Designing a minibinder against YdaF

The target is the ribosomal N-acetyltransferase YdaF from Moraxella.

Target sequence: MPRVIGARVNTACKFLLMRYAFEVLSYQTVALRTSSLNIRSQAAIERLGAKKDGVIRNQRTTQDGIICDTVMYSITADEWPNVKHNLQQKMQ

Starting binder sequence: KKRLVIDDDDESDKNAEEFLKEFRKLADELEKAKDKEEQHRLFKRLVEAFSRFFGARITYDFDDV

This is the structural model for those sequences.
Amino acid sequence: MPRVIGARVNTACKFLLMRYAFEVLSYQTVALRTSSLNIRSQAAIERLGAKKDGVIRNQRTTQDGIICDTVMYSITADEWPNVKHNLQQKMQ
Amino acid sequence: KKRLVIDDDDESDKNAEEFLKEFRKLADELEKAKDKEEQHRLFKRLVEAFSRFFGARITYDFDDV
């Protein structure tokens, strides 16, 4: 349960944050970033429907001192209605 | 031009039940808020709760407002 709750909870919380950002507060972009070493986060961001904008090399260092990249994603206000619809289908 | 940046690089080992209670309460308050400044204040609290639980760093690209 905790592992399933964690993944679904993360998506549900991001959905709510994005909904408020775009629909209530008129944000133009929600950017999502993660480590090149964090394949799980990359997959989760892609499942949200975000587009990959690029990779910034050597921008991060792990606790262990390993240098890695930042993978950059975003969802724009123009994309939000479609992203919202797709996410609602997946969560219901 | 407002941008929200979510730097989602970590997972939490914290109590999910307490987080969900706080997050849901803040979300409910935000849904009821009609004042823009109150909405911004509540949104920032939602972001802070999310950041603490998931270990995410979140920044706002609209500090010129």
């Amino acid at each position: 349960m905790p592992r399933v709750i964690g993944a679904r909870v993360n998506t549900a919380c991001k959905f709510l944050l994005m909904r408020y950002a775009f629909e209530v507060l008129s944000y133009q972009t929600v950017a999502l970033r993660t480590s090149s070493l964090n394949i799980r986060s990359q997959a989760a961001i892609e499942r949200l429907g975000a587009k990959k904008d690029g990779v910034i090399r050597n921008q991060r260092t792990t606790q262990d001192g390993i240098i890695c990249d930042t993978v950059m994603y975003s969802i724009t206000a123009d994309e939000w209605p479609n992203v919202k619809h797709n996410l609602q289908q997946k969560m219901q | 031009k407002k941008r929200l940046v979510i730097d989602d690089d970590d997972e939490s080992d914290k109590n999910a039940e307490e987080f969900l209670k706080e997050f849901r309460k803040l979300a409910d308050e935000l849904e009821k808020a009609k004042d823009k400044e109150e909405q911004h204040r509540l949104f920032k609290r939602l972001v802070e709760a999310f950041s603490r639980f998931f270990g995410a760093r979140i920044t706002y690209d609209f500090d010129d407002v």

The structures and binding effects described here may be plausible, but all are computed predictions and none is a measurement.

Step 1 is V5T+L30M. V5, in the binder's first strand, lies against target A31 and R33, while L30, in its first helix, rests on target Y20. The calculation is indifferent to the pair, and the starting sequence remains the working design. Both new residues keep these neighbors, and M30 adds a backbone hydrogen bond to Y20. Threonine is branched like valine, which may let it fill the same place.

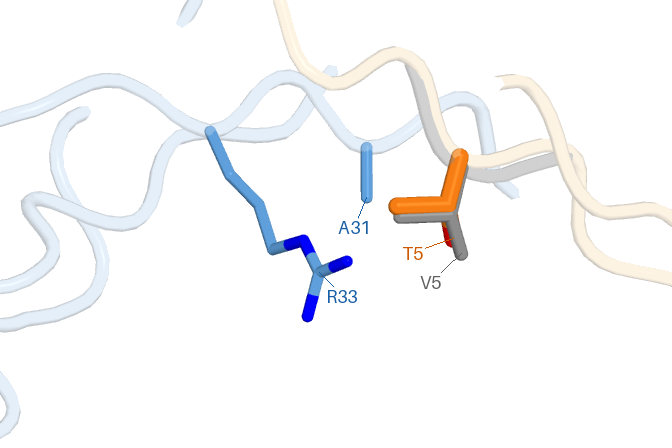
V5T beside target A31 and R33, with the old side chain in gray, the new one in orange and target residues in blue. These views use one predicted model apiece and draw its polar contacts as dashes; some don't hold up in repeat predictions, and the text doesn't count them.

Step 2 is K36A, at a lysine in the binder's second helix that only grazes target V24. Predicted stability is essentially unchanged, so the lysine stays. Alanine makes no lasting contact, and this position probably contributes little.

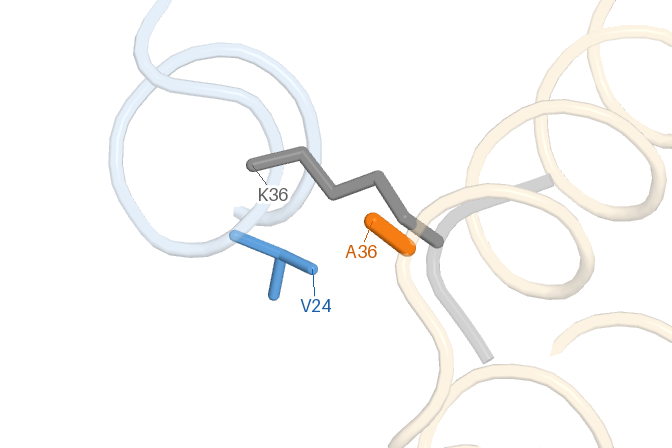
K36A near target V24.

Step 3 is E11D+F23V+F50M. Binder loop residue E11 has no regular partner, whereas F23 in the first helix covers target C13, L16 and L17, and F50 in the second covers C13, K14 and L17. The set is disfavored by the calculation and dropped. D11 gains a salt bridge to target R40, but V23 reaches only C13 and M50 loses K14. Thinner coverage of the target helix probably outweighs the new charge pair.

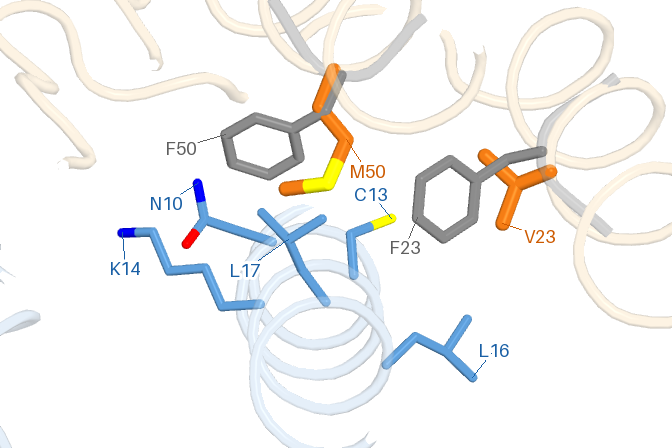
F50M and F23V with target N10, C13, K14, L16 and L17.

Step 4 is D9P+K25R. Binder loop residue D9 forms hydrogen bonds with target S35 and N38 and a salt bridge with R60; helical K25 makes no steady contact. The pair is predicted to stabilize the complex and enters the working design. Of those links P9 keeps only the backbone bond to N38, while binder D10 gains a hydrogen bond to target N10. R25 stays clear of the target. Proline may hold the loop in a useful shape, but the two changes are not tested separately.

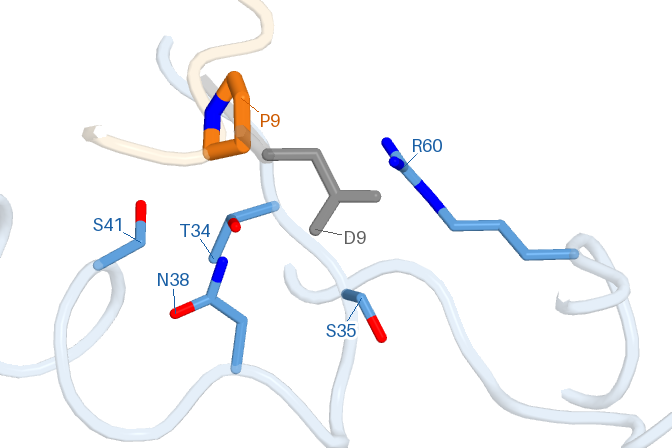
D9P among target T34, S35, N38, S41 and R60.

Step 5 is V5N+F54H. Binder V5 contacts target A31 and R33, and F54, in the second helix, covers target V9, N10 and C13. The calculation strongly disfavors the pair, which is discarded. N5 hydrogen bonds to R33 and H54 to N10, but their contacts with A31, V9 and C13 vanish. The new bonds seem a poor exchange for nonpolar contact, since polar groups must shed water to form them.

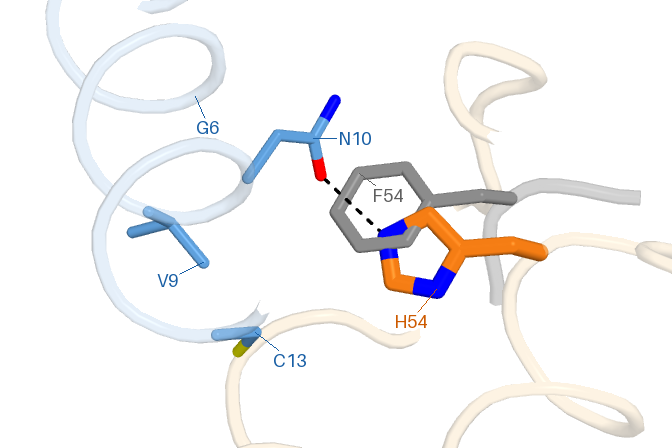
F54H with target G6, V9, N10 and C13.

Step 6 is F23W, at the binder ring that covers target C13, L16 and L17. This change is favored by the calculation and carried forward. Tryptophan meets the same residues, and binder F43 gains contact with L17. The larger ring probably fills this hydrophobic patch more completely, consistent with the loss when valine was among the changes in step 3.

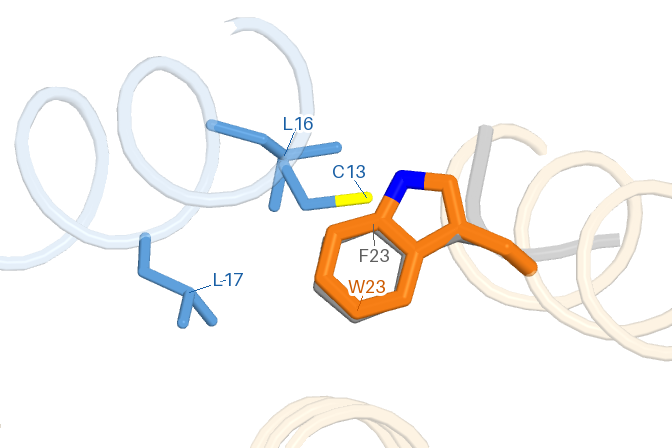
F23W against target C13, L16 and L17.

Step 7 is I58T. This isoleucine in the binder's second strand only brushes target L17. The change is predicted to destabilize the complex and is not kept. The binder shifts position, T58 hydrogen bonds to target R60, and binder L4 loses target L17 and A21. Isoleucine may support the binder's fold or placement despite its marginal direct contact.

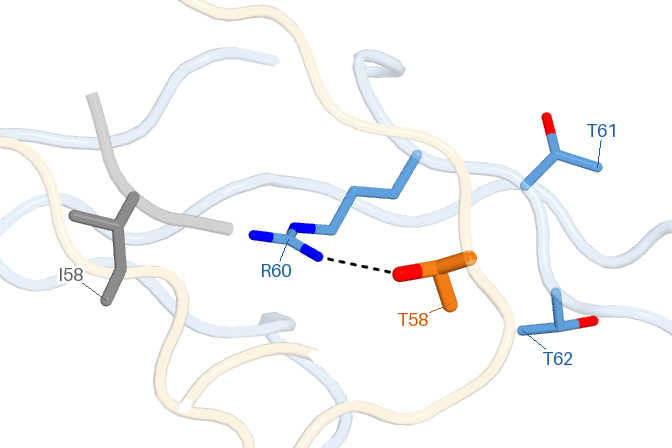
I58T with target R60, T61 and T62, the old binder overlaid on the new pose.

Step 8 is V5T+L46I+F50K. Binder V5 lies against target A31 and R33, L46 in the second helix skims L16 and L17, and F50 covers C13, K14 and L17. The set is heavily disfavored by the calculation and rejected. No reliable bound arrangement emerges, so new contacts cannot be assigned. F50K is a reasonable suspect, because it would put a positive charge on a largely nonpolar patch beside target K14.

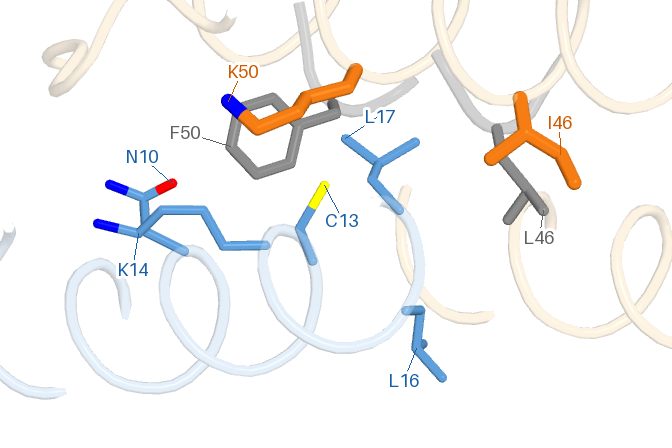
F50K and L46I with target N10, C13, K14, L16 and L17.

Step 9 is F19I+V47I. F19, in the binder's first helix, touches target V9 and C13, while V47, in the second, is at the fringe of target L17. A large destabilization is predicted, and the working design stands. I19 makes no steady target contact and I47 remains peripheral. Losing the ring's reach is the likelier cause, although extra bulk at 47 could also disturb the binder.

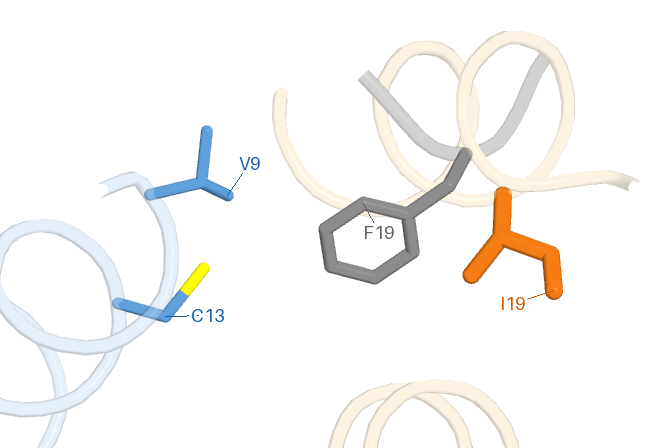
F19I near target V9 and C13.

Step 10 is R3F. This arginine in the binder's first strand contacts target T29 and sits near the like charge of target R33. The calculation finds little difference, and R3 stays. Phenylalanine keeps the T29 contact and removes the charge, so relieving that possible repulsion is apparently not enough here.

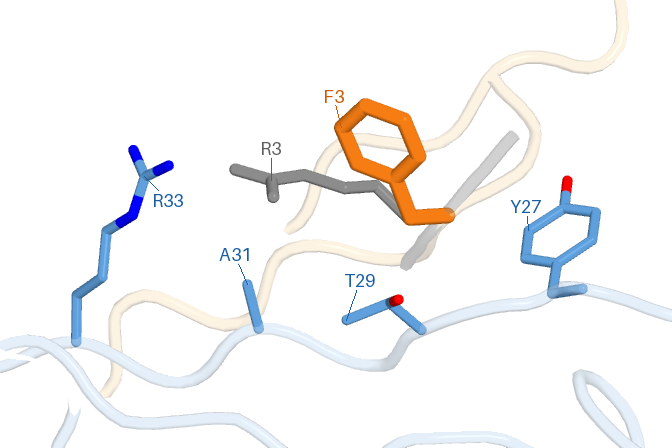
R3F with target Y27, T29, A31 and R33.

Step 11 is K2V. Binder K2, just ahead of the first strand, lies along target Y27 and pairs its backbone with Q28. The change is disfavored by the calculation and set aside. Valine makes backbone bonds to Q28 and T29 but loses Y27, and binder L4 loses target L17 and A21. Lysine's long carbon chain may reach the tyrosine in a way that valine cannot.

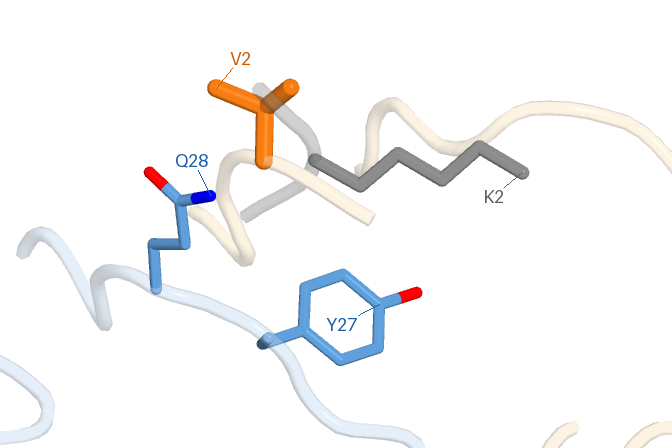
K2V beside target Y27 and Q28.

Step 12 is Y60V, at a binder loop residue that also leans on target Y27. The complex is predicted to be less stable, so tyrosine is retained. Valine still touches Y27, and the contacts alone do not explain the loss. A broad ring may simply cover that residue better.

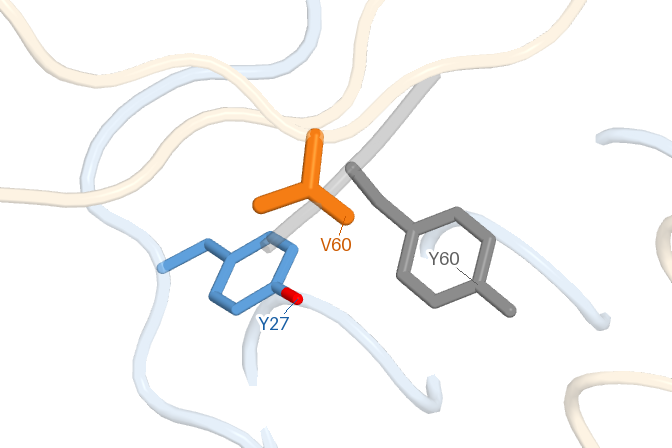
Y60V next to target Y27.

Step 13 is V5T+E11M+F54V. In the working design, V5 contacts target A31 and R33, E11 glances off N38 and R40, and F54 covers V9 and N10. Together the changes are predicted to destabilize the complex greatly, and none is adopted. T5 keeps its neighbors, while M11 and V54 hardly reach target N10. Since V5T was tolerated in step 1, suspicion falls mainly on losing the F54 ring, as also happened in step 5.

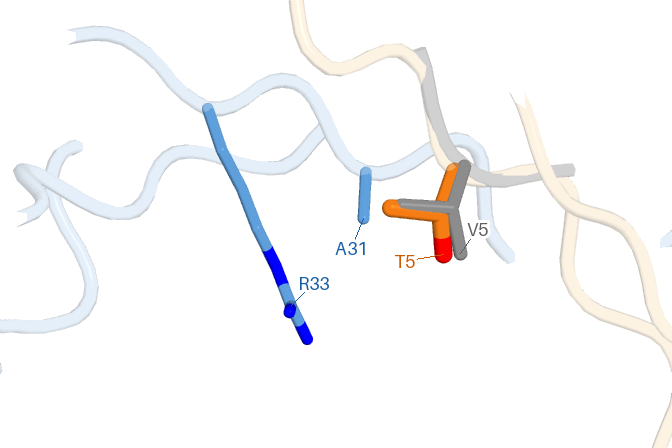
V5T with target A31 and R33.

Step 14 is F50R, replacing the binder ring over target C13, K14 and L17. The calculation disfavors it by a wide margin, and F50 stays. Arginine hydrogen bonds to target N10 but gives up the ring's contacts. This single change supports the suspicion from step 8 that a positive side chain is ill suited to this patch.

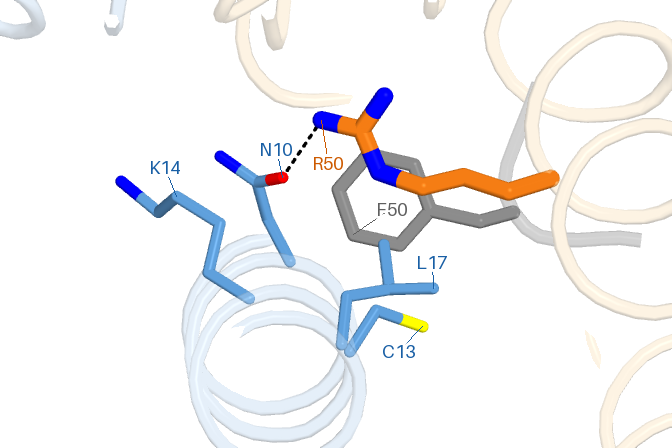
F50R with target N10, C13, K14 and L17.

Step 15 is D10E. Binder loop residue D10 hydrogen bonds to target N10 and holds R40 through a salt bridge and a backbone bond. The predicted effect is neutral, leaving the working design as it is. Glutamate still touches N10 but pairs with target K14 instead of R40, so one charge pair seems to substitute for another.

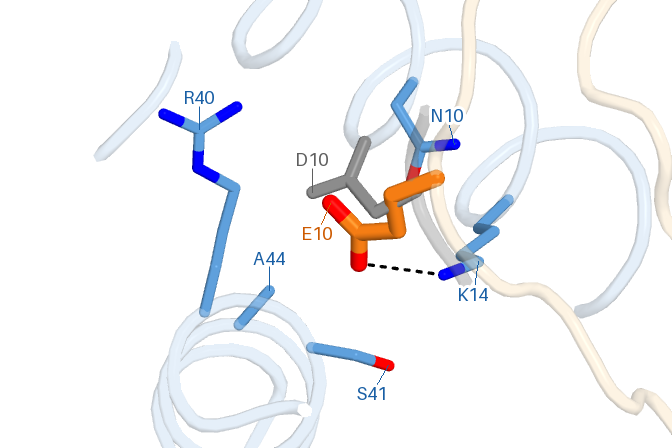
D10E among target N10, K14, R40, S41 and A44.

Step 16 is R3I+S12P+K44R. Binder R3 contacts target T29 and lies near R33, while S12 in the loop and K44 in the second helix have no regular target partners. The set is favored by the calculation and becomes the working design. I3 keeps T29 without the like charge, P12 and R44 make no steady contact, and binder L46 now meets target L16. Isoleucine suits a strand and proline may stiffen the loop, but no single change can be credited, especially as removing the charge with R3F did not help.

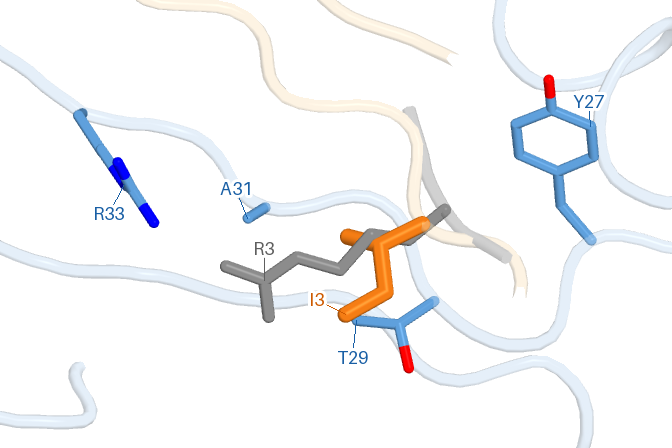
R3I with target Y27, T29, A31 and R33.

Step 17 is E31D. This glutamate in the binder's first helix forms a salt bridge with target R19. Predicted stability is about the same, and E31 is kept. Aspartate preserves the bridge and adds a hydrogen bond to target Y20, while some bonds from binder D8 and D10 disappear. Either acid seems adequate here.

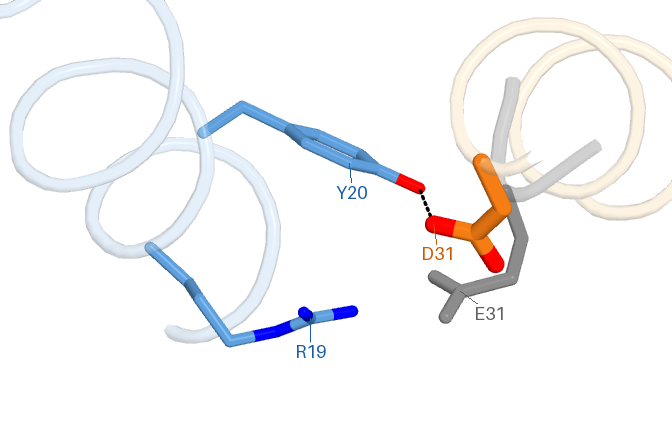
E31D beside target R19 and Y20.

The best design overall is the one from step 16, carrying R3I+D9P+S12P+F23W+K25R+K44R. The calculation strongly favors it over the start and models its interface with confidence.

Final binder sequence: KKILVIDDPDEPDKNAEEFLKEWRRLADELEKAKDKEEQHRLFRRLVEAFSRFFGARITYDFDDV

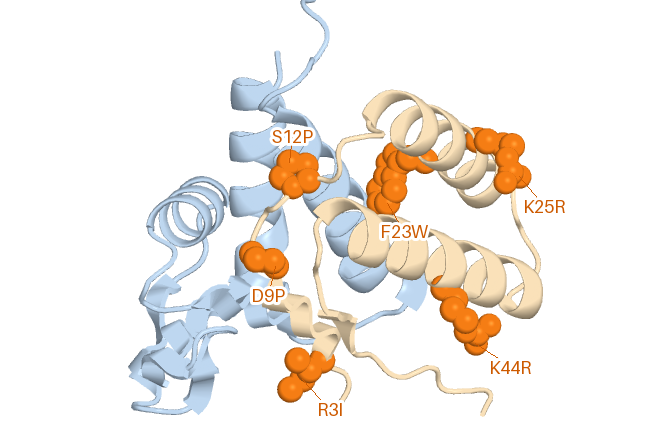
The whole final complex, with the target in pale blue, the binder in pale orange and side chains that differ from the start as orange spheres.

For this target, the predictions favor large hydrophobic side chains over the helix bearing V9, C13, L16 and L17. The binder supplies F19, W23, F50 and F54, with the clearest evidence at 23 and 50, where single changes were tried. Binder residues 3 to 8 run along the target strand from T29 to R33, held by backbone hydrogen bonds and the nonpolar side chains of I3, L4 and V5. Target Y27 is better served by binder K2 and Y60 than by valine at either position.

Around this core, the favored design places acids opposite the target's positive charges: binder D7 with R60, D8 with K14, D10 with R40 and E31 with R19. Either acid is tolerated at 10 and 31, and prolines at 9 and 12 appear in favored combinations. The predictions argue against shrinking the aromatic residues, putting a positive charge at 50, replacing I58 with threonine, or trading nonpolar coverage for an extra hydrogen bond.